# Fitting an antibody to a prophage regulatory protein

How does an antibody grip a surface with little charge to pair with? This site, on a prophage regulatory protein from Hyphomicrobiales, offers mostly nonpolar side chains and exposed backbone, with one lysine among them. A binder must cover the greasy parts while supplying hydrogen bonds to the polar groups it buries.

Target sequence: MHTGAANDNFPERLLKLREVRAITSLGTSTIYRRMSVGTFPKPLVLSDACVRWKESTVLAWISALPVAA

Starting antibody variable domains: VH: QVQLQQPGAEVVKPGASVRLSCKASGYIFRLYYINWVKQRPGQGLEWIGNIDLLYGEINHNEKFKSKATLTADTSSSTAYMQLSSLTSDDSAVYYCARNFLGANLFEYWGQGTTLTVSS VL: DVQMTQSPASLSVSVGETVTITCRASENIYGFLAWYQQKQGKSPQLLVYAASKLAAGVPSRFSGSGSGTQYSLKINSLQSEDFGSYYCQHYLRLPVTFGSGTKLEIK

This is the structural model for those sequences.
């Protein structure tokens, strides 16, 4: 189910925290700490106590990281 | 199209307070913060703080914590910054800016409000 | 807090010259460095992020480089529309801070 998609021409995946951790190699506490200070994308709220990240958002965040020297 | 609308100018007296506004449109508010940046004439830029338009989460630069109060009205998609106990040092251009997705750099900026504190 | 030291404070240059502006951070910022252009009377505009990545629509005559504590913005073959002020900004953590700026003026 592709919630919040304004452009239905592109499939959008909603990721659980476990999937975000796998893609990013970040731990849970790091993800939440970063979200509180604006250094990681916030999730969409699906329902009470149920949040999901758009895959496109997480991938865009990854692509914007600096390349190591 | 992302837009951040700010009034162009405000003139106030020393000792007063002022509330500056930033009306946002064209994006999903809960995914971003609205940031406030001060620029005094002929000087650099200073980050004041930011606020999440949906949940009201706030981060302050400690330098401005007692000077600036950040609020938001989700129903009008408007962020506010109240500056208190105004002095001539508060005369500046104040920008609102939207952060990059998941990073505290600023892709979209308002036009800025020129605040003049004049006795 | 991370302090950003930017130099030079101003430059008088001619169209067609190559300009380099530098920025030093008080600690390693791991490439979390942005550059902004501010034309007279306008808001800042993002030029570079992640030290070396050009923002959308930015001409290729602009380039960013650097790592660790030292970063540079280079403008090849300066155009008349490039005059104005330039600011670096780290965004490693809050508070984010800006360099003091570099004003490019027509010689």
């Amino acid at each position: 189910m592709h919630t919040g998609a304004a452009n239905d021409n592109f499939p959008e995946r909603l990721l659980k925290l476990r999937e975000v951790r796998a893609i990013t190699s970040l731990g849970t506490s790091t993800i939440y700490r970063r979200m509180s200070v604006g250094t990681f994308p916030k999730p969409l709220v699906l329902s009470d106590a149920c949040v999901r990240w758009k895959e496109s958002t997480v991938l865009a965040w990854i692509s914007a990281l600096p390349v190591a020297a | 199209q992302v837009q951040l609308q700010q009034p162009g100018a405000e003139v106030v007296k020393p000792g007063a307070s002022v509330r500056l506004s930033c009306k946002a449109s064209g994006y999903i508010f809960r995914l971003y913060y609205i940031n406030w940046v001060k620029q005094r004439p002929g000087q650099g830029l200073e980050w004041i703080g930011n606020i999440d338009l949906l949940y009201g989460e706030i981060n302050h630069n400690e330098k401005f914590k007692s000077k600036a109060t950040l609020t938001a009205d989700t129903s009008s998609s408007t962020a506010y910054m109240q500056l208190s106990s105004l002095t001539s040092d508060d005369s500046a251009v104040y920008y609102c800016a939207r952060n990059f997705l998941g990073a505290n750099l600023f892709e979209y900026w308002g036009q800025g409000t020129t605040l003049t504190v004049s006795s | 807090d991370v302090q950003m030291t930017q130099s030079p404070a101003s430059l008088s240059v001619s169209v067609g010259e190559t300009v380099t502006i530098t920025c030093r951070a008080s600690e390693n910022i791991y490439g979390f460095l942005a550059w902004y252009q501010q034309k007279q009377g306008k808001s800042p505009q993002l030029l570079v992020y992640a030290a070396s990545k050009l923002a959308a629509g930015v001409p290729s005559r602009f380039s960013g480089s650097g790592s660790g504590t030292q970063y540079s913005l280079k403008i090849n073959s300066l155009q008349s529309e490039d005059f104005g002020s330039y600011y670096c900004q780290h965004y490693l953590r809050l508070p984010v801070t800006f360099g003091s700026g570099t004003k490019l003026e027509i010689k």

All structures here are computed, and each effect on binding is a computational call on a modelled interface, not a measurement. Numbering runs sequentially along each chain. Antibody residues are labelled heavy or light, and the others belong to the target. Each step modifies the parent, the best design so far.

## Step 1: Heavy 33, 55 and 103, light 31

Heavy Tyr33→Thr, heavy Tyr55→Trp, heavy Ala103→Leu and light Gly31→Met enter together. Heavy Tyr33 hydrogen-bonds to the backbone of Met35 and Ser36 and lies against Gly38 and Lys42. Heavy Ala103 shares a backbone hydrogen bond with Gly38, while heavy Tyr55 grazes Val45 and light Gly31 grazes Pro66.

In a word, the prediction is worse, and by a wide margin. No reliable pose emerges. Threonine probably cannot match tyrosine's reach, but any of the substitutions could be responsible.

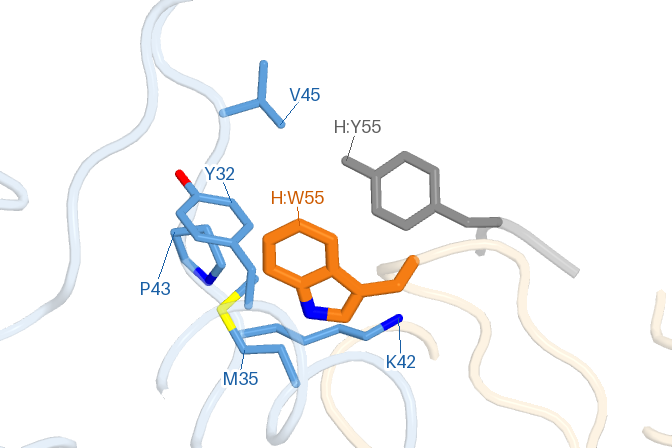
Heavy Tyr55→Trp overlaid on the parent's pose near target Met35, Lys42 and Val45, with the old side chain gray, the new one orange and the target blue. These views use one predicted model apiece and draw its polar contacts as dashes; the text follows the consensus of the predictions, so the two can differ.

## Step 2: Heavy 30, 33 and 102, light 50

This step combines heavy Arg30→Glu, heavy Tyr33→Leu, heavy Gly102→Gln and light Ala50→Ile. Heavy Arg30 bonds to Pro43's backbone and rests on Leu44, heavy Tyr33 holds the Met35–Ser36 backbone, heavy Gly102's backbone bonds to Trp61, and light Ala50 meets Pro66.

The set greatly weakens predicted binding, leaving the pose uncertain. Lost hydrogen bonds and added bulk are both plausible causes.

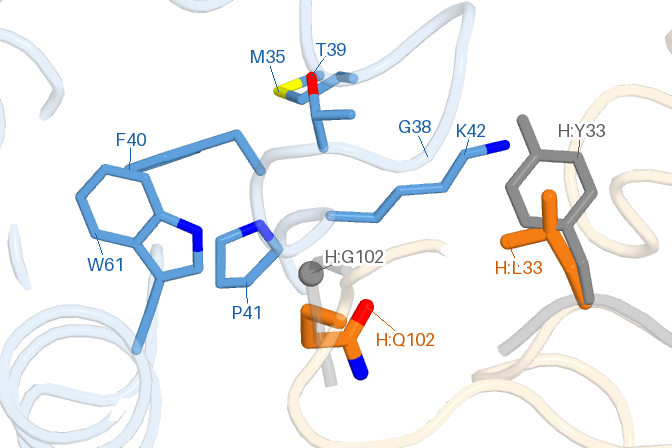
Heavy Gly102→Gln and Tyr33→Leu overlaid on the parent's pose near Met35, Gly38, Lys42 and Trp61.

## Step 3: Heavy 31, 103 and 104, light 30

The substitutions are heavy Leu31→Asp, heavy Ala103→Met, heavy Asn104→Leu and light Tyr30→Asn. Heavy Leu31 brushes Lys42 and Leu44, and light Tyr30 brushes Pro66. Heavy Ala103 bonds to Gly38, which heavy Asn104 covers while bonding to Val37's backbone.

Should these be made, recognition is expected to deteriorate. The model cannot place the antibody with confidence. Leucine lacks asparagine's hydrogen-bonding amide, though that loss is not tested alone.

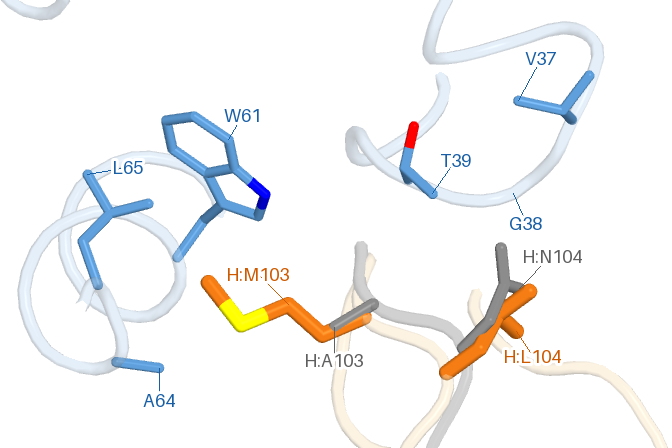
Heavy Ala103→Met and Asn104→Leu near Val37, Gly38 and Trp61.

## Step 4: Heavy 103

Heavy Ala103→Phe changes a residue in CDR-H3, the third heavy-chain binding loop, whose only contact is its backbone bond with Gly38.

The substitution seems to enhance predicted affinity, and this design becomes the parent. The backbone bond survives, and the ring now nestles against Trp61, Ala64 and Leu65. It likely covers a hydrophobic patch that alanine cannot reach.

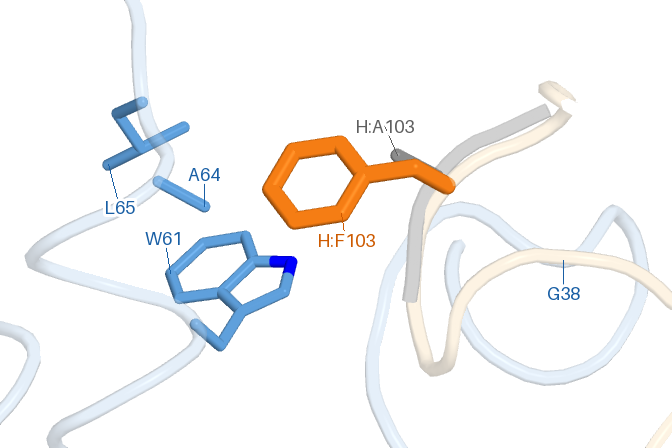
Heavy Ala103→Phe with Gly38, Trp61, Ala64 and Leu65.

## Step 5: Heavy 31, 33, 99 and 102

Heavy Leu31→Arg, Tyr33→Gly, Asn99→Ser and Gly102→Asp arrive together. Heavy Leu31 skims Lys42 through Leu44, and heavy Asn99 skims Gly38. Heavy Tyr33 and Gly102 make their bonds to Met35–Ser36 and Trp61, respectively.

When it comes to this group, modelled binding gets far worse, with no trustworthy pose. Removing the tyrosine side chain may leave a gap, but the causes cannot be separated.

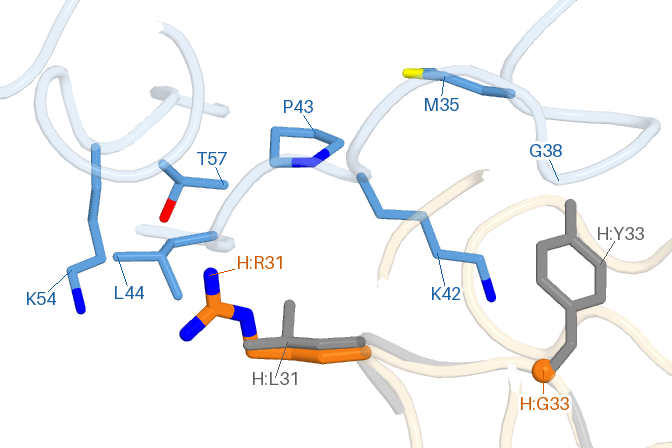
Heavy Leu31→Arg and Tyr33→Gly overlaid on the parent's pose near Met35, Gly38, Lys42 and Leu44.

## Step 6: Light 94

Light Leu94→Glu replaces a CDR-L3 side chain that leans on Val37.

Versus the parent, the variant is predicted to bind much worse, and its placement is unresolved. A carboxylate against valine would probably shed water without gaining a polar partner.

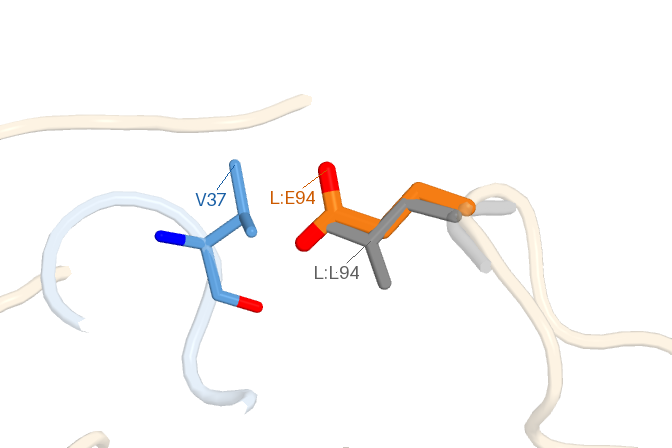
Light Leu94→Glu overlaid on the parent's pose beside Val37.

## Step 7: Heavy 31

Heavy Leu31→Asp now appears alone. This CDR-H1 leucine only skims Lys42, Pro43 and Leu44.

The one-word forecast is worse, and sharply so. No dependable pose remains, and such faint contacts do not explain so large a loss. Perhaps leucine shelters nonpolar surface or supports its loop. A nearby lysine does not guarantee that an acid will help.

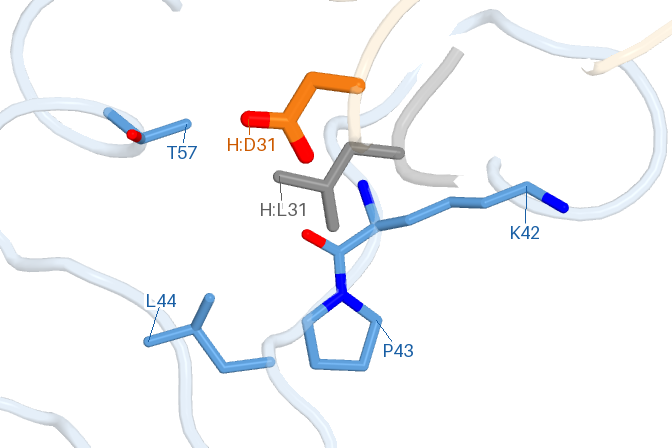
Heavy Leu31→Asp near Lys42, Pro43, Leu44 and Thr57.

## Step 8: Heavy 102

Heavy Gly102→Tyr adds a ring where CDR-H3's backbone hydrogen-bonds to Trp61.

This severely weakens computed binding, and the model finds no convincing arrangement. Glycine may permit a close approach, or a backbone bend, that larger residues cannot.

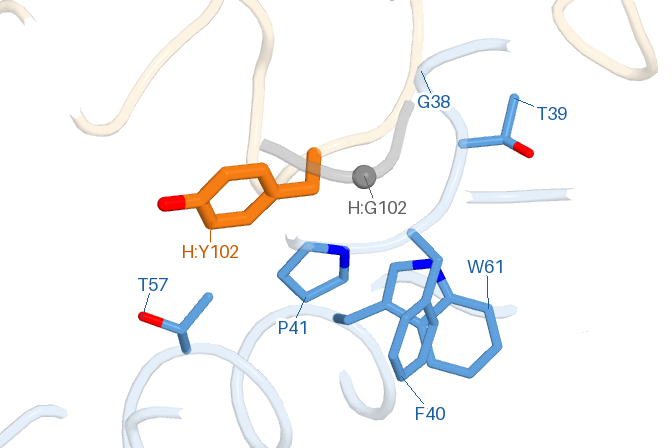
Heavy Gly102→Tyr near Gly38, Phe40, Pro41 and Trp61.

## Step 9: Heavy 57

Heavy Glu57→Lys reverses a charge in CDR-H2. The glutamate forms a salt bridge with Lys42 in the starting design, but in the current parent it only rests against Ser36.

With this substitution, recognition is expected to improve, and the variant becomes the parent. The lysine also rests against Ser36, and heavy Arg30 gains a backbone hydrogen bond to Lys42. The local contact does not explain the gain, which may reflect a small shift of the neighbouring loops.

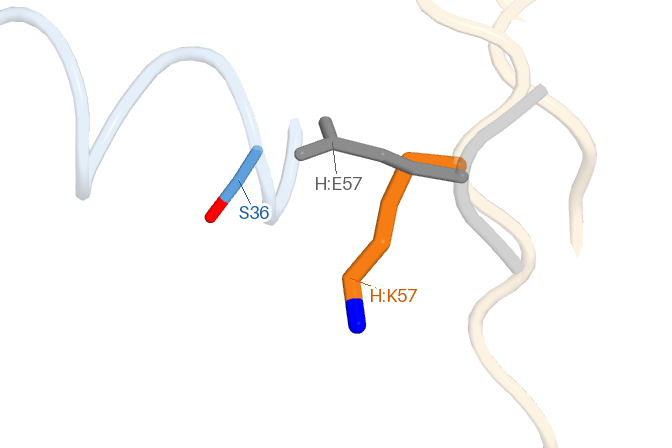
Heavy Glu57→Lys beside Ser36.

## Step 10: Light 32

Light Phe32→Tyr adds a hydroxyl to a CDR-L1 ring lying against Leu65 and Pro66.

Predicted affinity seems essentially intact, and the parent stays. Tyrosine keeps Pro66 but loses Leu65, while heavy Leu54 picks up Val45. Either ring apparently serves as a face for the proline.

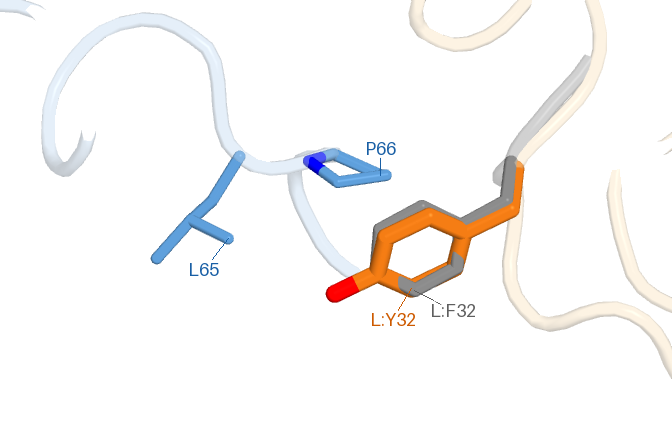
Light Phe32→Tyr with Leu65 and Pro66.

## Step 11: Heavy 33, 54 and 103, light 32

Heavy Tyr33→Phe, heavy Leu54→Lys and heavy Phe103→His accompany light Phe32→Tyr. Heavy Tyr33 bonds to Met35 and Ser36, and heavy Leu54 touches Lys42 and Pro43. Heavy Phe103 covers Trp61, Ala64 and Leu65, and light Phe32 covers Leu65 and Pro66.

For this combination, modelled binding gets much worse. Heavy Phe33 contacts Ser36 through Gly38 but has no hydroxyl for bonding, and heavy His103 loses Leu65. Heavy Lys54 bonds to Pro43's backbone, and light Tyr32 keeps the old contacts. Either loss could contribute.

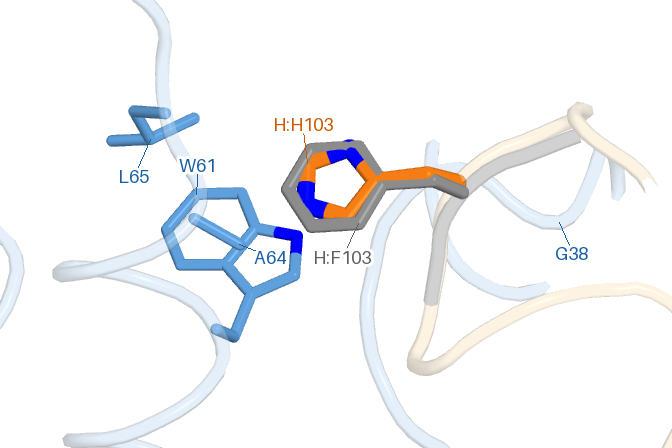
Heavy Phe103→His with Gly38, Trp61, Ala64 and Leu65.

## Step 12: Heavy 101

Heavy Leu101→Ile reshapes a CDR-H3 side chain that currently sits against Ala60.

Compared with the parent, it is predicted to bind about equally well and is not kept. Isoleucine meets Pro41 and Thr57 instead. Heavy Arg30 gains a bond to Pro43's backbone, while heavy Gly102 loses a backbone bond with Phe40 present in this parent. These changes may roughly cancel.

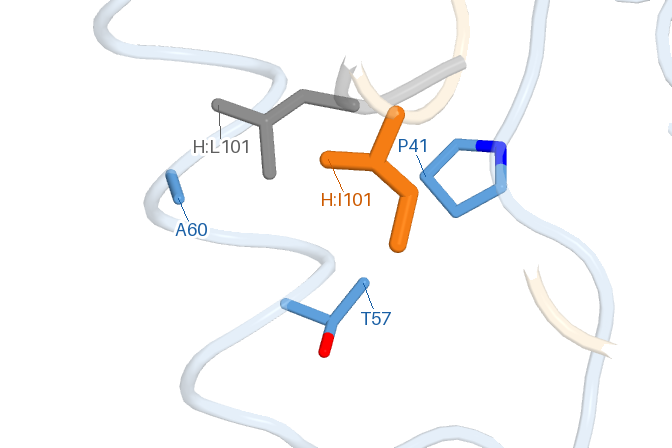
Heavy Leu101→Ile with Pro41, Thr57 and Ala60.

## Step 13: Heavy 103

Heavy Phe103→His is tried alone. The phenylalanine covers Trp61, Ala64 and Leu65, and its backbone bonds with Gly38.

Summed up, the prediction is far worse. Histidine touches the same patch and hydrogen-bonds to Trp61, including its backbone, but the Gly38 bond disappears. The new bonds probably do not repay that loss and the cost of burying a polar ring.

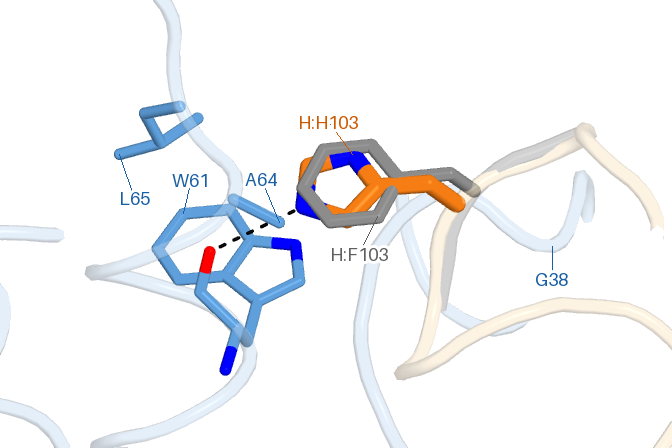
Heavy Phe103→His alone, with Gly38, Trp61, Ala64 and Leu65.

## Step 14: Heavy 101 and 103, light 30 and 32

This step brings heavy Leu101→Trp, heavy Phe103→Tyr, light Tyr30→Phe and light Phe32→Trp. Heavy Leu101 touches Ala60 and heavy Phe103 fills the Trp61 patch. Light Tyr30 grazes Pro66, while light Phe32 covers it and Leu65.

Together they weaken predicted binding substantially. The old contacts at these positions persist, heavy Trp101 adds Thr57, and heavy Tyr103 bonds to the backbone of Trp61 and Leu65. Heavy Arg30, however, loses its bond to Lys42. Crowding is possible, but the contacts give no clear explanation.

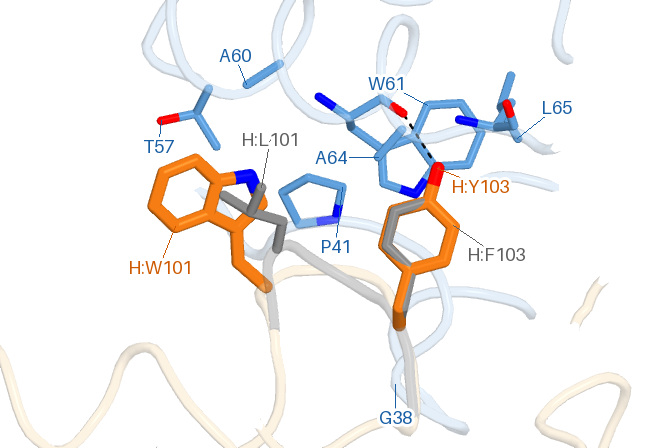
Heavy Phe103→Tyr and Leu101→Trp near Thr57, Ala60, Trp61 and Leu65.

## Step 15: Heavy 102, light 30, 31 and 50

Heavy Gly102→Arg joins light Tyr30→Asn, Gly31→Leu and Ala50→Phe. Heavy Gly102's backbone bonds with Phe40 and Trp61. Light Ala50 sits against Pro66, which the other two light residues brush.

Should all four be made, recognition is predicted to deteriorate badly. No credible pose results. Three small residues grow at once, so a clash is plausible but cannot be located.

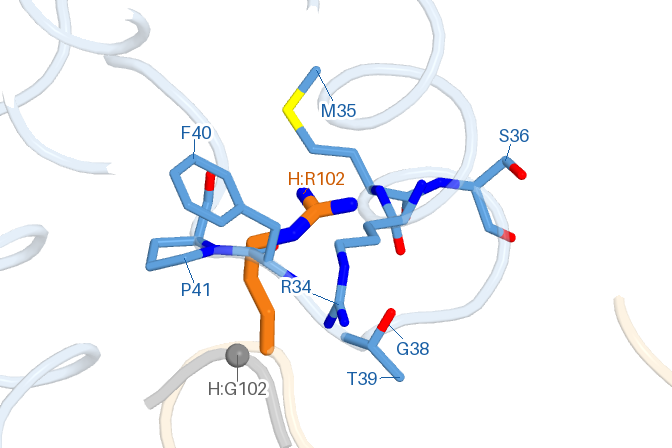
Heavy Gly102→Arg overlaid on the parent's pose near Arg34, Gly38, Phe40 and Pro41.

## Step 16: Light 94

Light Leu94→Ile moves the branch point of the side chain facing Val37.

This seems to diminish computed affinity. Isoleucine still touches Val37, so the contacts do not explain the drop. Considered alongside the glutamate result, it suggests that shape matters here as well as hydrophobicity.

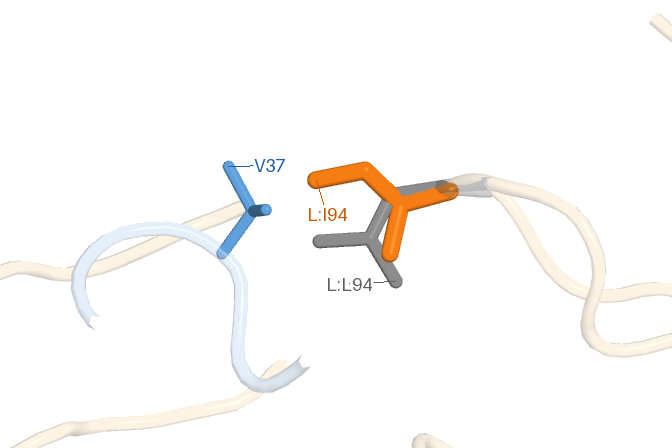
Light Leu94→Ile beside Val37.

## Step 17: Heavy 102

Heavy Gly102→Pro alters the residue whose backbone bonds with Phe40 and Trp61.

Here modelled binding gets far worse, and the pose becomes unreliable. Proline adds bulk, restricts the backbone and has no amide hydrogen to donate. As with tyrosine, the loop probably needs glycine's compactness or flexibility.

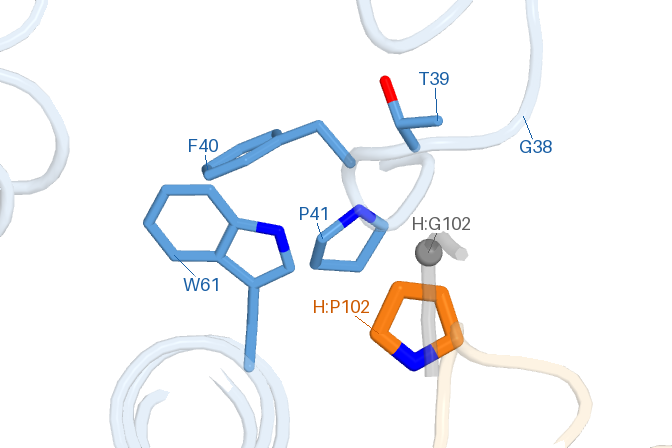
Heavy Gly102→Pro near Gly38, Phe40, Pro41 and Trp61.

## Step 18: Heavy 30, 54 and 101, light 32

Heavy Arg30→Thr, heavy Leu54→Tyr and heavy Leu101→Glu come with light Phe32→Tyr. Heavy Arg30's backbone bonds to Lys42, heavy Leu54 touches Lys42 and Pro43, heavy Leu101 touches Ala60, and light Phe32 covers Leu65 and Pro66.

Versus the parent, this variant is predicted to bind better, and it is kept. Heavy Thr30 only grazes Lys42, and heavy Tyr54 grazes Val45. Heavy Glu101 lies against Pro41 and Thr57, light Tyr32 retains Pro66, and heavy Gly102 loses its Phe40 bond. These contacts do not explain the gain, and no single substitution can claim it.

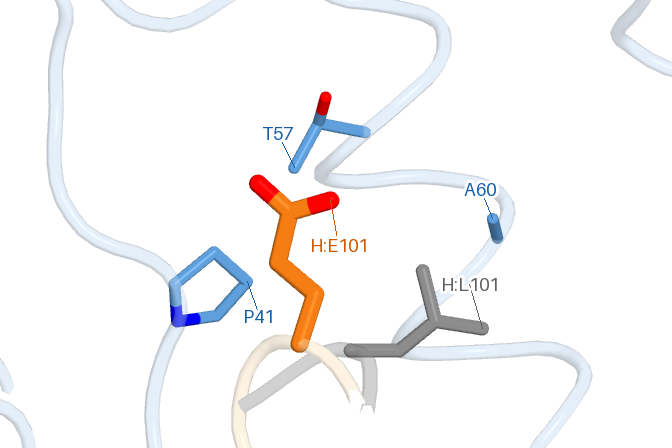
Heavy Leu101→Glu with Pro41, Thr57 and Ala60.

## The resulting design

The best design overall comes from step 18 and carries the substitutions of steps 4, 9 and 18. It is predicted to bind far better than the starting antibody, with a confidently modelled interface.

Final sequences: VH: QVQLQQPGAEVVKPGASVRLSCKASGYIFTLYYINWVKQRPGQGLEWIGNIDLYYGKINHNEKFKSKATLTADTSSSTAYMQLSSLTSDDSAVYYCARNFEGFNLFEYWGQGTTLTVSS VL: DVQMTQSPASLSVSVGETVTITCRASENIYGYLAWYQQKQGKSPQLLVYAASKLAAGVPSRFSGSGSGTQYSLKINSLQSEDFGSYYCQHYLRLPVTFGSGTKLEIK

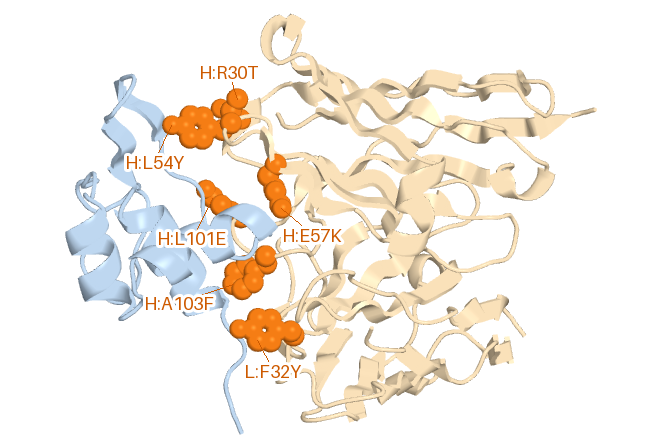
The final complex, with the target pale blue, the antibody pale orange and side chains that differ from the start as orange spheres.

## What this target asks of a binder

The predictions favor a nonpolar ring at heavy 103, covering Trp61, Ala64 and Leu65 while its backbone bonds with Gly38. Next door, they favor glycine at heavy 102, bonded to Trp61. They prefer leucine at light 94 against Val37 and at heavy 31 beside Lys42 and Leu44. Lysine outperforms glutamate at heavy 57, for unclear reasons.

Exposed target backbone is served by heavy Tyr33 at Met35 and Ser36, heavy Asn59 at Ser36, heavy Asn104 at Val37 and light Lys53 at Ser63. Heavy Asp52 pairs with Lys42, light Tyr49 covers Ala64, and light Ala50 meets Pro66. None is tested alone, although every variant lacking heavy Tyr33 fares far worse. There is more latitude at light 32, where phenylalanine or tyrosine can face Pro66, and at heavy 101, which accepts leucine, isoleucine or, in combination, glutamate.

The predictions argue against enlarging heavy Gly102, putting histidine at heavy 103, placing acids at heavy 31 or light 94, and swapping light Leu94 for isoleucine. They favor a close nonpolar fit with the central backbone bonds preserved, and extra contacts alone do not ensure a better design.